Substitutions in a minibinder against an Enterobacterales fimbrial protein

The target is a fimbrial protein from Enterobacterales.

Target sequence: MSCTINAGSTIEVELGNIVTSQFVSQGEPPTNYTLKDVDITYHCDDPAAANAGKIKFSLTADQGVAAGSNNLIAKMLDRDDIGVRMFDQNNNDIVLDGSLDLPITLDSQGNGKISMTAAPVSTTSSRPQPGKFEGNVTVKMELR

Starting binder sequence: MLTKEIEYKGFILWIRRDGAFVRSKKTGKRVYIPLPFELSDKEIENFDKKEEALDKLIKIYEEVMSQ

Folding the sequences together gives this model.
Amino acid sequence: MSCTINAGSTIEVELGNIVTSQFVSQGEPPTNYTLKDVDITYHCDDPAAANAGKIKFSLTADQGVAAGSNNLIAKMLDRDDIGVRMFDQNNNDIVLDGSLDLPITLDSQGNGKISMTAAPVSTTSSRPQPGKFEGNVTVKMELR
Amino acid sequence: MLTKEIEYKGFILWIRRDGAFVRSKKTGKRVYIPLPFELSDKEIENFDKKEEALDKLIKIYEEVMSQ
């Protein structure tokens, strides 16, 4: 049995240009921010084996999670004032330290999708400094 | 953190201490709208009774989407 994630491709998500004054609460998205869709697709050769719960997916922030964030905020490269939160379709926070098993389903053809959203957040009590930011989150697939 | 999920006038709202996430069931687009003050747990749990506040959140959502 084998599975592939997003046909082996990296998913790029543009979070947009955000006026720094939109960041009004530490850890929350900017004021009136439209959350950005993040969709992970996958295909497994044997959907019956995968549906038996033998596969789990999790998300790990490559730069680590922000201190004091309950592992919910991904740190960015070369910045310590802005991070990224992610949410599932029911608006539950997604833990980004690799410990959360994402629920998966497969159709009869072995295809599935995990639909999430993302938003930038301030990680301090101050507005983030102007400038670009970027970071990485790795999707891990594990056999059980 | 306490979150109250409310389905109202074709939207799903998740009310939290500092703000609300609002999603249109028609388009699936989700917007974060901060509140002018922090809500208590009791205010969050009873927010479905605050129709005027829910209408205001939907109005803001629609203004954001119209830009």

All structures and effects described here are predicted, and none is measured.

Step 1 makes V22I in binder strand 3, where the valine has no lasting target contact. The predicted outcome is a loss of affinity, so the starting design remains the baseline. The isoleucine also lacks a lasting contact, and although binder R30 gains a hydrogen bond to the target Q89 backbone, the contacts do not explain the loss.

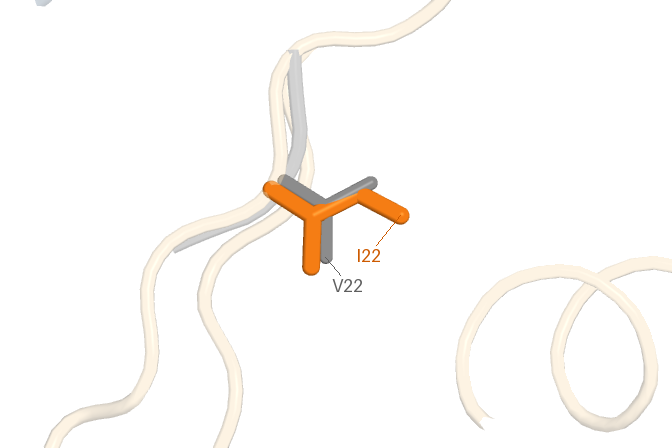
V22I, with the old side chain gray and the new one orange; target residues, blue in other close-ups, are too distant to appear. Only one of the repeated predictions is pictured each time, with dashes for its possible hydrogen bonds; a bond that most other predictions lack is treated as absent in the text.

Step 2 combines R30L and Y32L in binder strand 4. The arginine hydrogen-bonds to target N91 and the D88 backbone, the tyrosine rests against target E28 and P29, and their main chains pair with target N32, Y33 and L35. With these substitutions, predicted affinity falls sharply. No reliable binding pose emerges, and the two effects cannot be separated here.

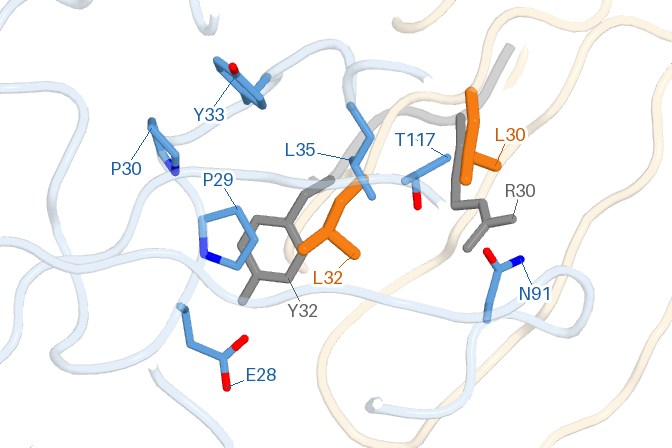
R30L and Y32L near target E28, P29, Y33, L35 and N91.

Step 3 introduces R16K, V31Q and I33L. Binder R16 lies near the like-charged target R85, while in strand 4 the valine contacts target N32 and T34 and the isoleucine grazes target N32. Relative to the baseline, modelled binding deteriorates greatly. The binder cannot be placed with confidence, and no single substitution can be blamed.

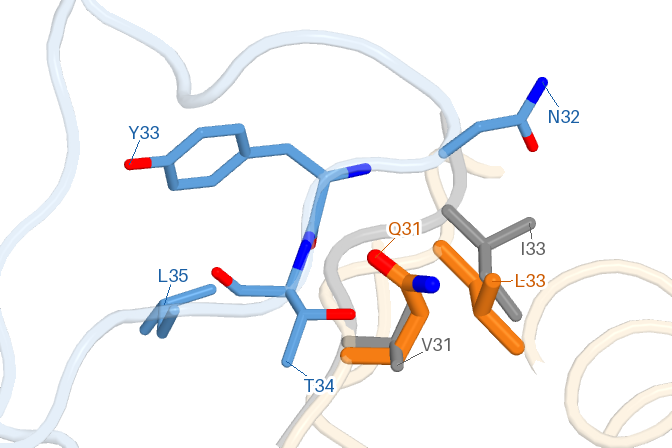
V31Q and I33L beside target N32, Y33, T34 and L35.

Step 4 pairs F21L with Y32H. Binder F21, in strand 3, touches target P29, L35, F87 and N91, and binder Y32 covers target E28 and P29. The computed hold on the target is much looser. The pose is uncertain, perhaps because both large rings give way to smaller side chains.

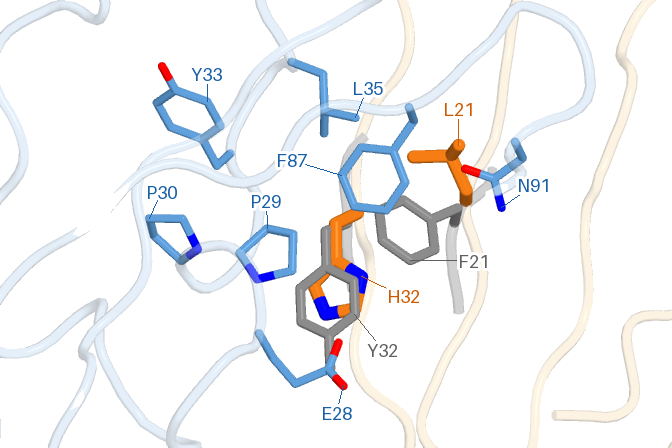
F21L and Y32H among target E28, P29, L35, F87 and N91.

Step 5 makes R30D, reversing the charge of the side chain that bonds to target D88 and N91. Following this substitution, predicted binding is strongly reduced. The aspartate keeps the backbone pairing with target L35 and rests against it, but the arginine's bonds vanish, and binder V31 and P34 lose contact with target T34 and V24, respectively. A negative charge may be unwelcome near target D88.

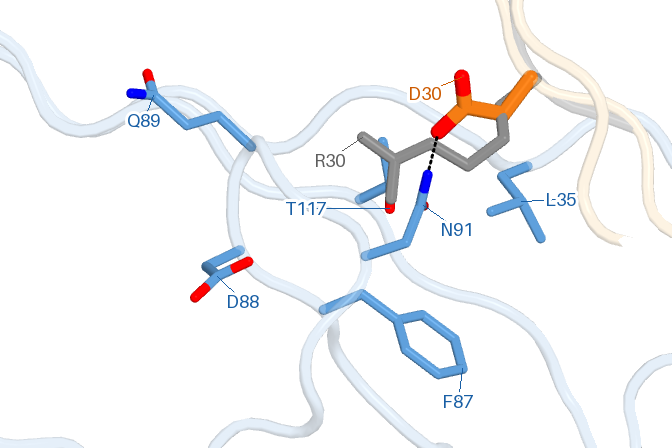
R30D with target L35, D88, Q89 and N91.

Step 6 combines W14Q, F21N and M65H. Binder W14, in strand 2, lies against target N90 and N91; binder F21 meets the patch around target L35 and F87; and binder M65, in helix 2, touches target T34. The predicted outcome is a large loss of affinity. No dependable pose remains, plausibly because several nonpolar surfaces turn polar together.

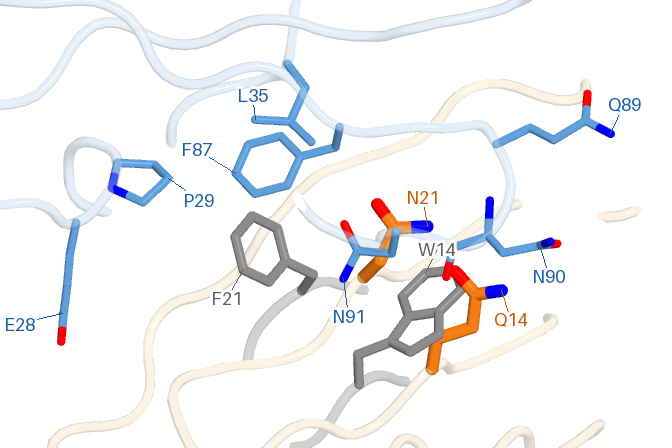
W14Q and F21N near target P29, L35, F87, N90 and N91.

Step 7 makes R30S and Y32L, replacing the side chains that reach target D88 and N91 and target E28 and P29, respectively. When these enter the binder, expected affinity drops steeply. The complex is too uncertain to assign contacts, and the resemblance to step 2 casts suspicion on the shared Y32L.

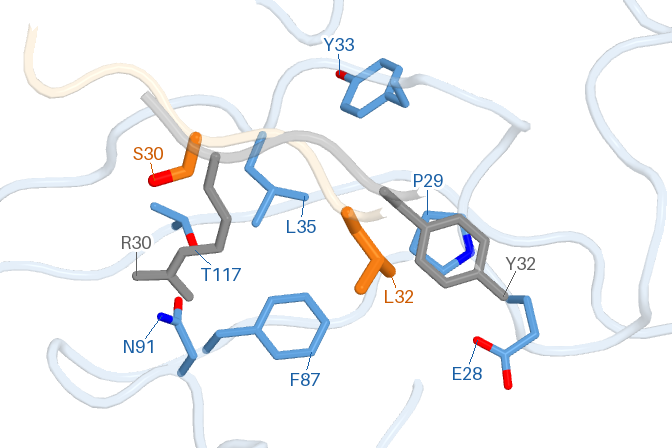
R30S and Y32L with target E28, P29, L35 and N91.

Step 8 tests W14Q alone. The tryptophan contacts target N90 and N91 and hydrogen-bonds to the N90 backbone. Against the baseline, predicted binding deteriorates greatly. Glutamine keeps the hydrogen bond but not the packing, and binder F21, R23 and P34 also lose contacts, although binder R30 gains some with target Q89. The broad indole surface therefore seems to matter beyond its hydrogen bond.

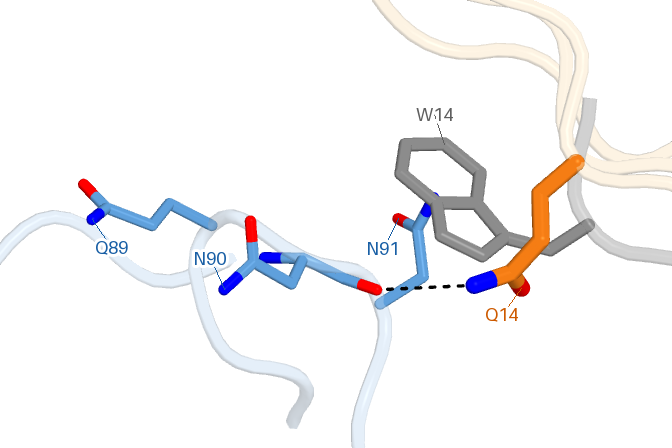
W14Q beside target Q89, N90 and N91.

Step 9 isolates Y32L, at the residue that covers target E28 and P29 and pairs with the backbone of target N32 and Y33. The modelled hold becomes far looser. This substitution alone leaves the binder without a reliable pose, suggesting that a branched aliphatic side chain cannot replace the flat ring in supporting the strand pairing.

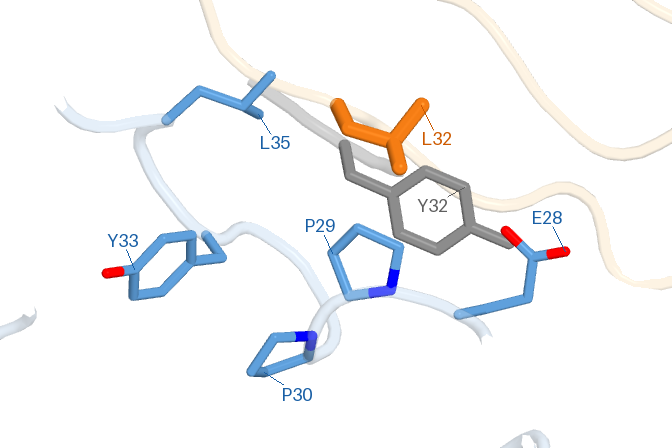
Y32L near target E28, P29, P30 and Y33.

Step 10 introduces D18R, I60M and V64I. Binder D18 sits in a loop near the like-charged target E28, while in helix 2 binder I60 grazes target N32 and binder V64 rests on it. After these substitutions, computed binding is much reduced. Binder I64 keeps its contact, but the arginine and methionine find no stable partner, and binder R23 and P34 lose target Q89 and V24, respectively. Any relief of repulsion is apparently outweighed.

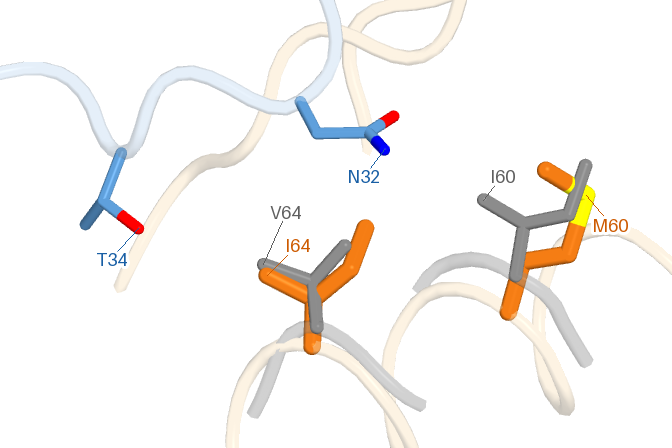
I60M and V64I with target N32 and T34.

Step 11 makes I33V and P34F in strand 4, where the isoleucine brushes target N32 and the proline contacts target V24 and T31. The predicted outcome is a gain of affinity, and both substitutions enter the baseline. Binder V33 stays peripheral, whereas F34 lies against target V24 and S25 and bonds through its backbone to target T31. Binder R16 also gains a bond to the target N91 backbone, although binder F21 and R23 lose target P29 and Q89. The phenylalanine's contacts offer a plausible explanation, but its effect is not isolated.

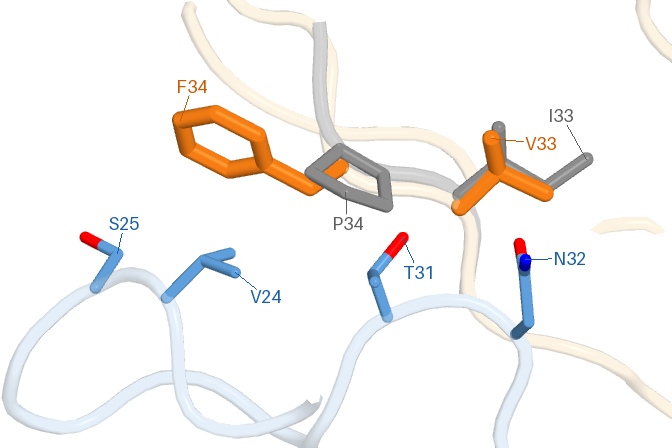
I33V and P34F beside target V24, S25, T31 and N32.

Step 12 makes R30T. The arginine now touches target L35 and Q89 and hydrogen-bonds to target D88, Q89 and N91. With threonine in place, predicted affinity rises, and the substitution is carried forward. Binder T30 keeps only the pairing and packing with target L35, but binder K29 forms a salt bridge with target D37 and binder R23 regains the target Q89 backbone. A small neutral residue may let these neighbours engage, which aspartate did not achieve on the earlier baseline.

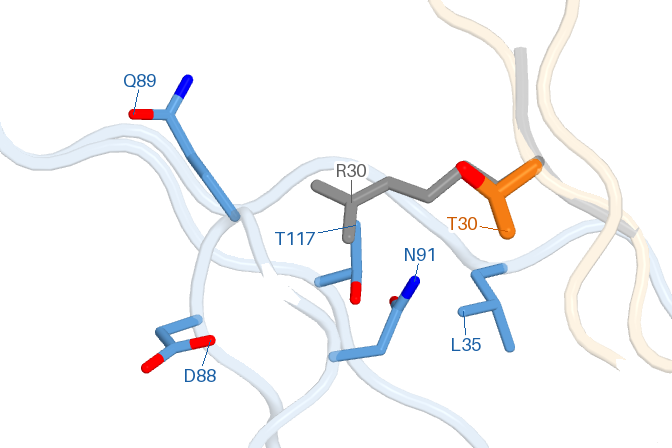
R30T with target L35, D88, Q89 and N91.

Step 13 combines R16K, V22I and F34P. Binder R16 bonds to the target N91 backbone, the valine has no lasting contact, and the phenylalanine covers target V24 and S25. Relative to the baseline, modelled binding worsens. Lysine preserves the bond and binder Y32 gains one to target E28, but proline touches only target T31. Losing the ring may contribute, though V22I was also unfavorable alone.

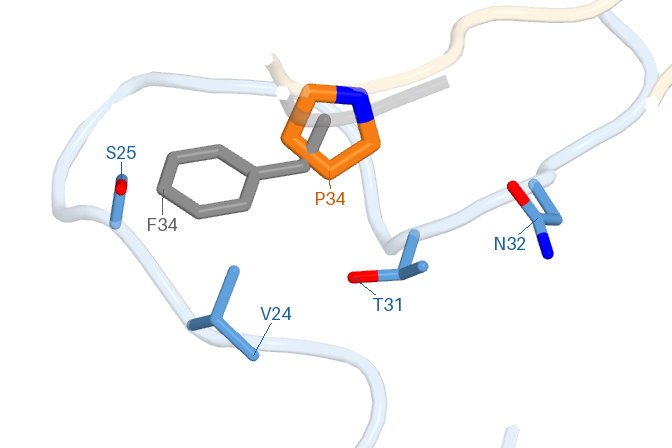
F34P near target V24, S25, T31 and N32.

Step 14 makes the loop substitutions M1E, R16K and D18L. The methionine has no stable target contact, the arginine bonds to the target N91 backbone, and the aspartate lies near target E28. The predicted hold is tighter, and all three join the baseline. Binder L18 now rests on target E28, which also gains a hydrogen bond from binder Y32 and contact with binder F34. Lysine keeps the backbone bond, while binder E1 approaches the like-charged target D93. Replacing repulsion with packing at target E28 is a likely benefit, though it is not tested separately.

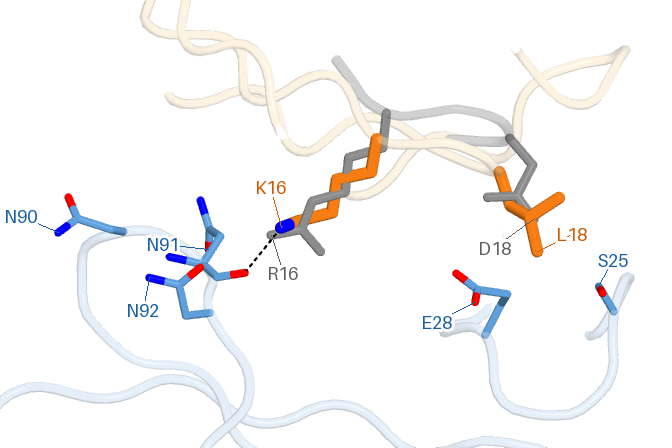
R16K and D18L among target S25, E28, N90 and N91.

Step 15 makes F21S, removing the ring that contacts target L35, F87 and N91. Following this substitution, predicted binding is essentially unaltered, and the baseline keeps phenylalanine. Serine hydrogen-bonds to target N91, which may offset the lost packing.

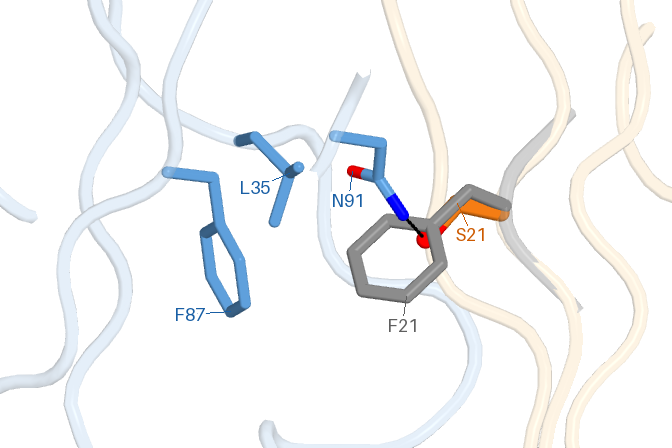
F21S with target L35, F87 and N91.

Step 16 introduces T30R, V33L and F34P. The threonine contacts target L35, the valine skims target T31 and N32, and the phenylalanine spans target V24, S25, E28 and T31. The predicted outcome is a large loss of affinity. Arginine recovers bonds to target D88 and N91 and leucine meets target N32, but proline retains only target T31, and binder K29 and R23 lose their partners. Undoing the interactions gained in steps 11 and 12 probably outweighs the added contacts.

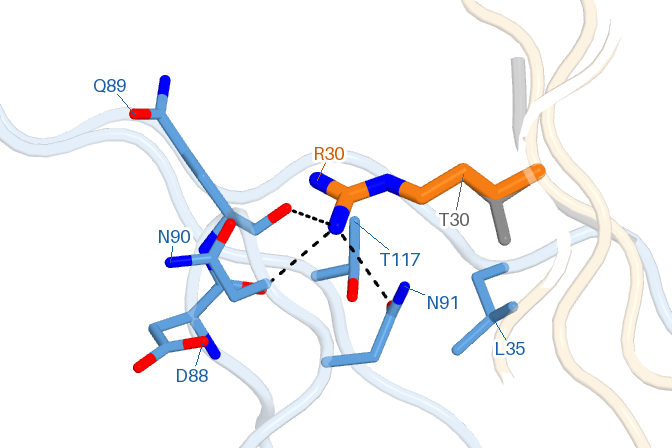
T30R near target L35, D88, Q89, N91 and T117.

Step 17 pairs F21Q with K29Y. The phenylalanine touches target L35, F87 and N91, and the lysine, in strand 4, forms the salt bridge with target D37. With both substitutions, expected affinity falls sharply, and the baseline stands. Glutamine still contacts target L35 and N91, while tyrosine scarcely reaches target D37. Since binder position 21 tolerates serine, the broken salt bridge is the likelier cause, although glutamine may carry its own cost.

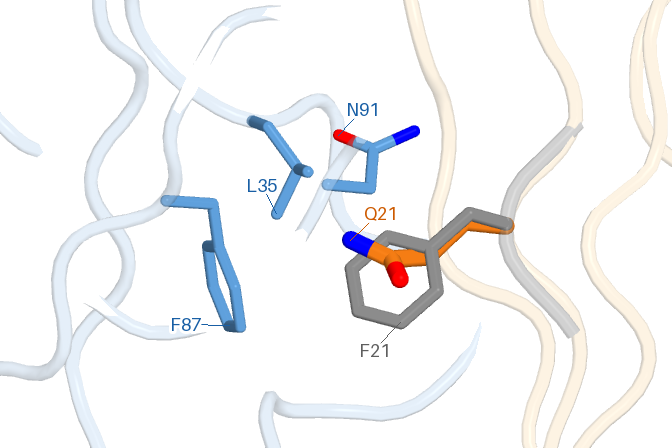
F21Q beside target L35, F87 and N91.

The best design is that of step 14, carrying M1E, R16K, D18L, R30T, I33V and P34F. It is predicted to bind far better than the starting design, with a confidently modelled interface.

Final binder sequence: ELTKEIEYKGFILWIKRLGAFVRSKKTGKTVYVFLPFELSDKEIENFDKKEEALDKLIKIYEEVMSQ

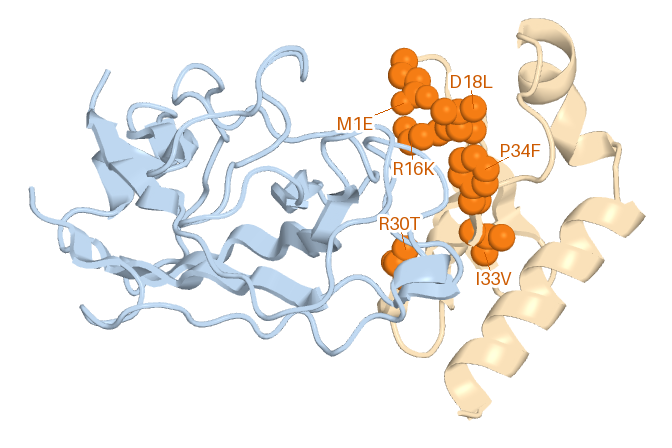
The final complex, with the target pale blue, the binder pale orange and side chains that differ from the start as orange spheres.

The predictions favor a binder whose strand 4 pairs, through positions 30 and 32, with the backbone of target N32, Y33 and L35. Aromatic side chains support this pairing: binder Y32 over target E28 and P29, W14 against target N90 and N91 and, on less direct evidence, F34 against target V24 and S25. They also favor small, neutral threonine at binder position 30, lysine at 29 facing target D37, and probably a nonpolar residue at 18 beside target E28. Binder position 21 accepts either phenylalanine or serine. The predictions disfavor leucine at 32, glutamine at 14 and aspartate at 30, as well as the combinations that restore proline at 34 or remove the lysine at 29.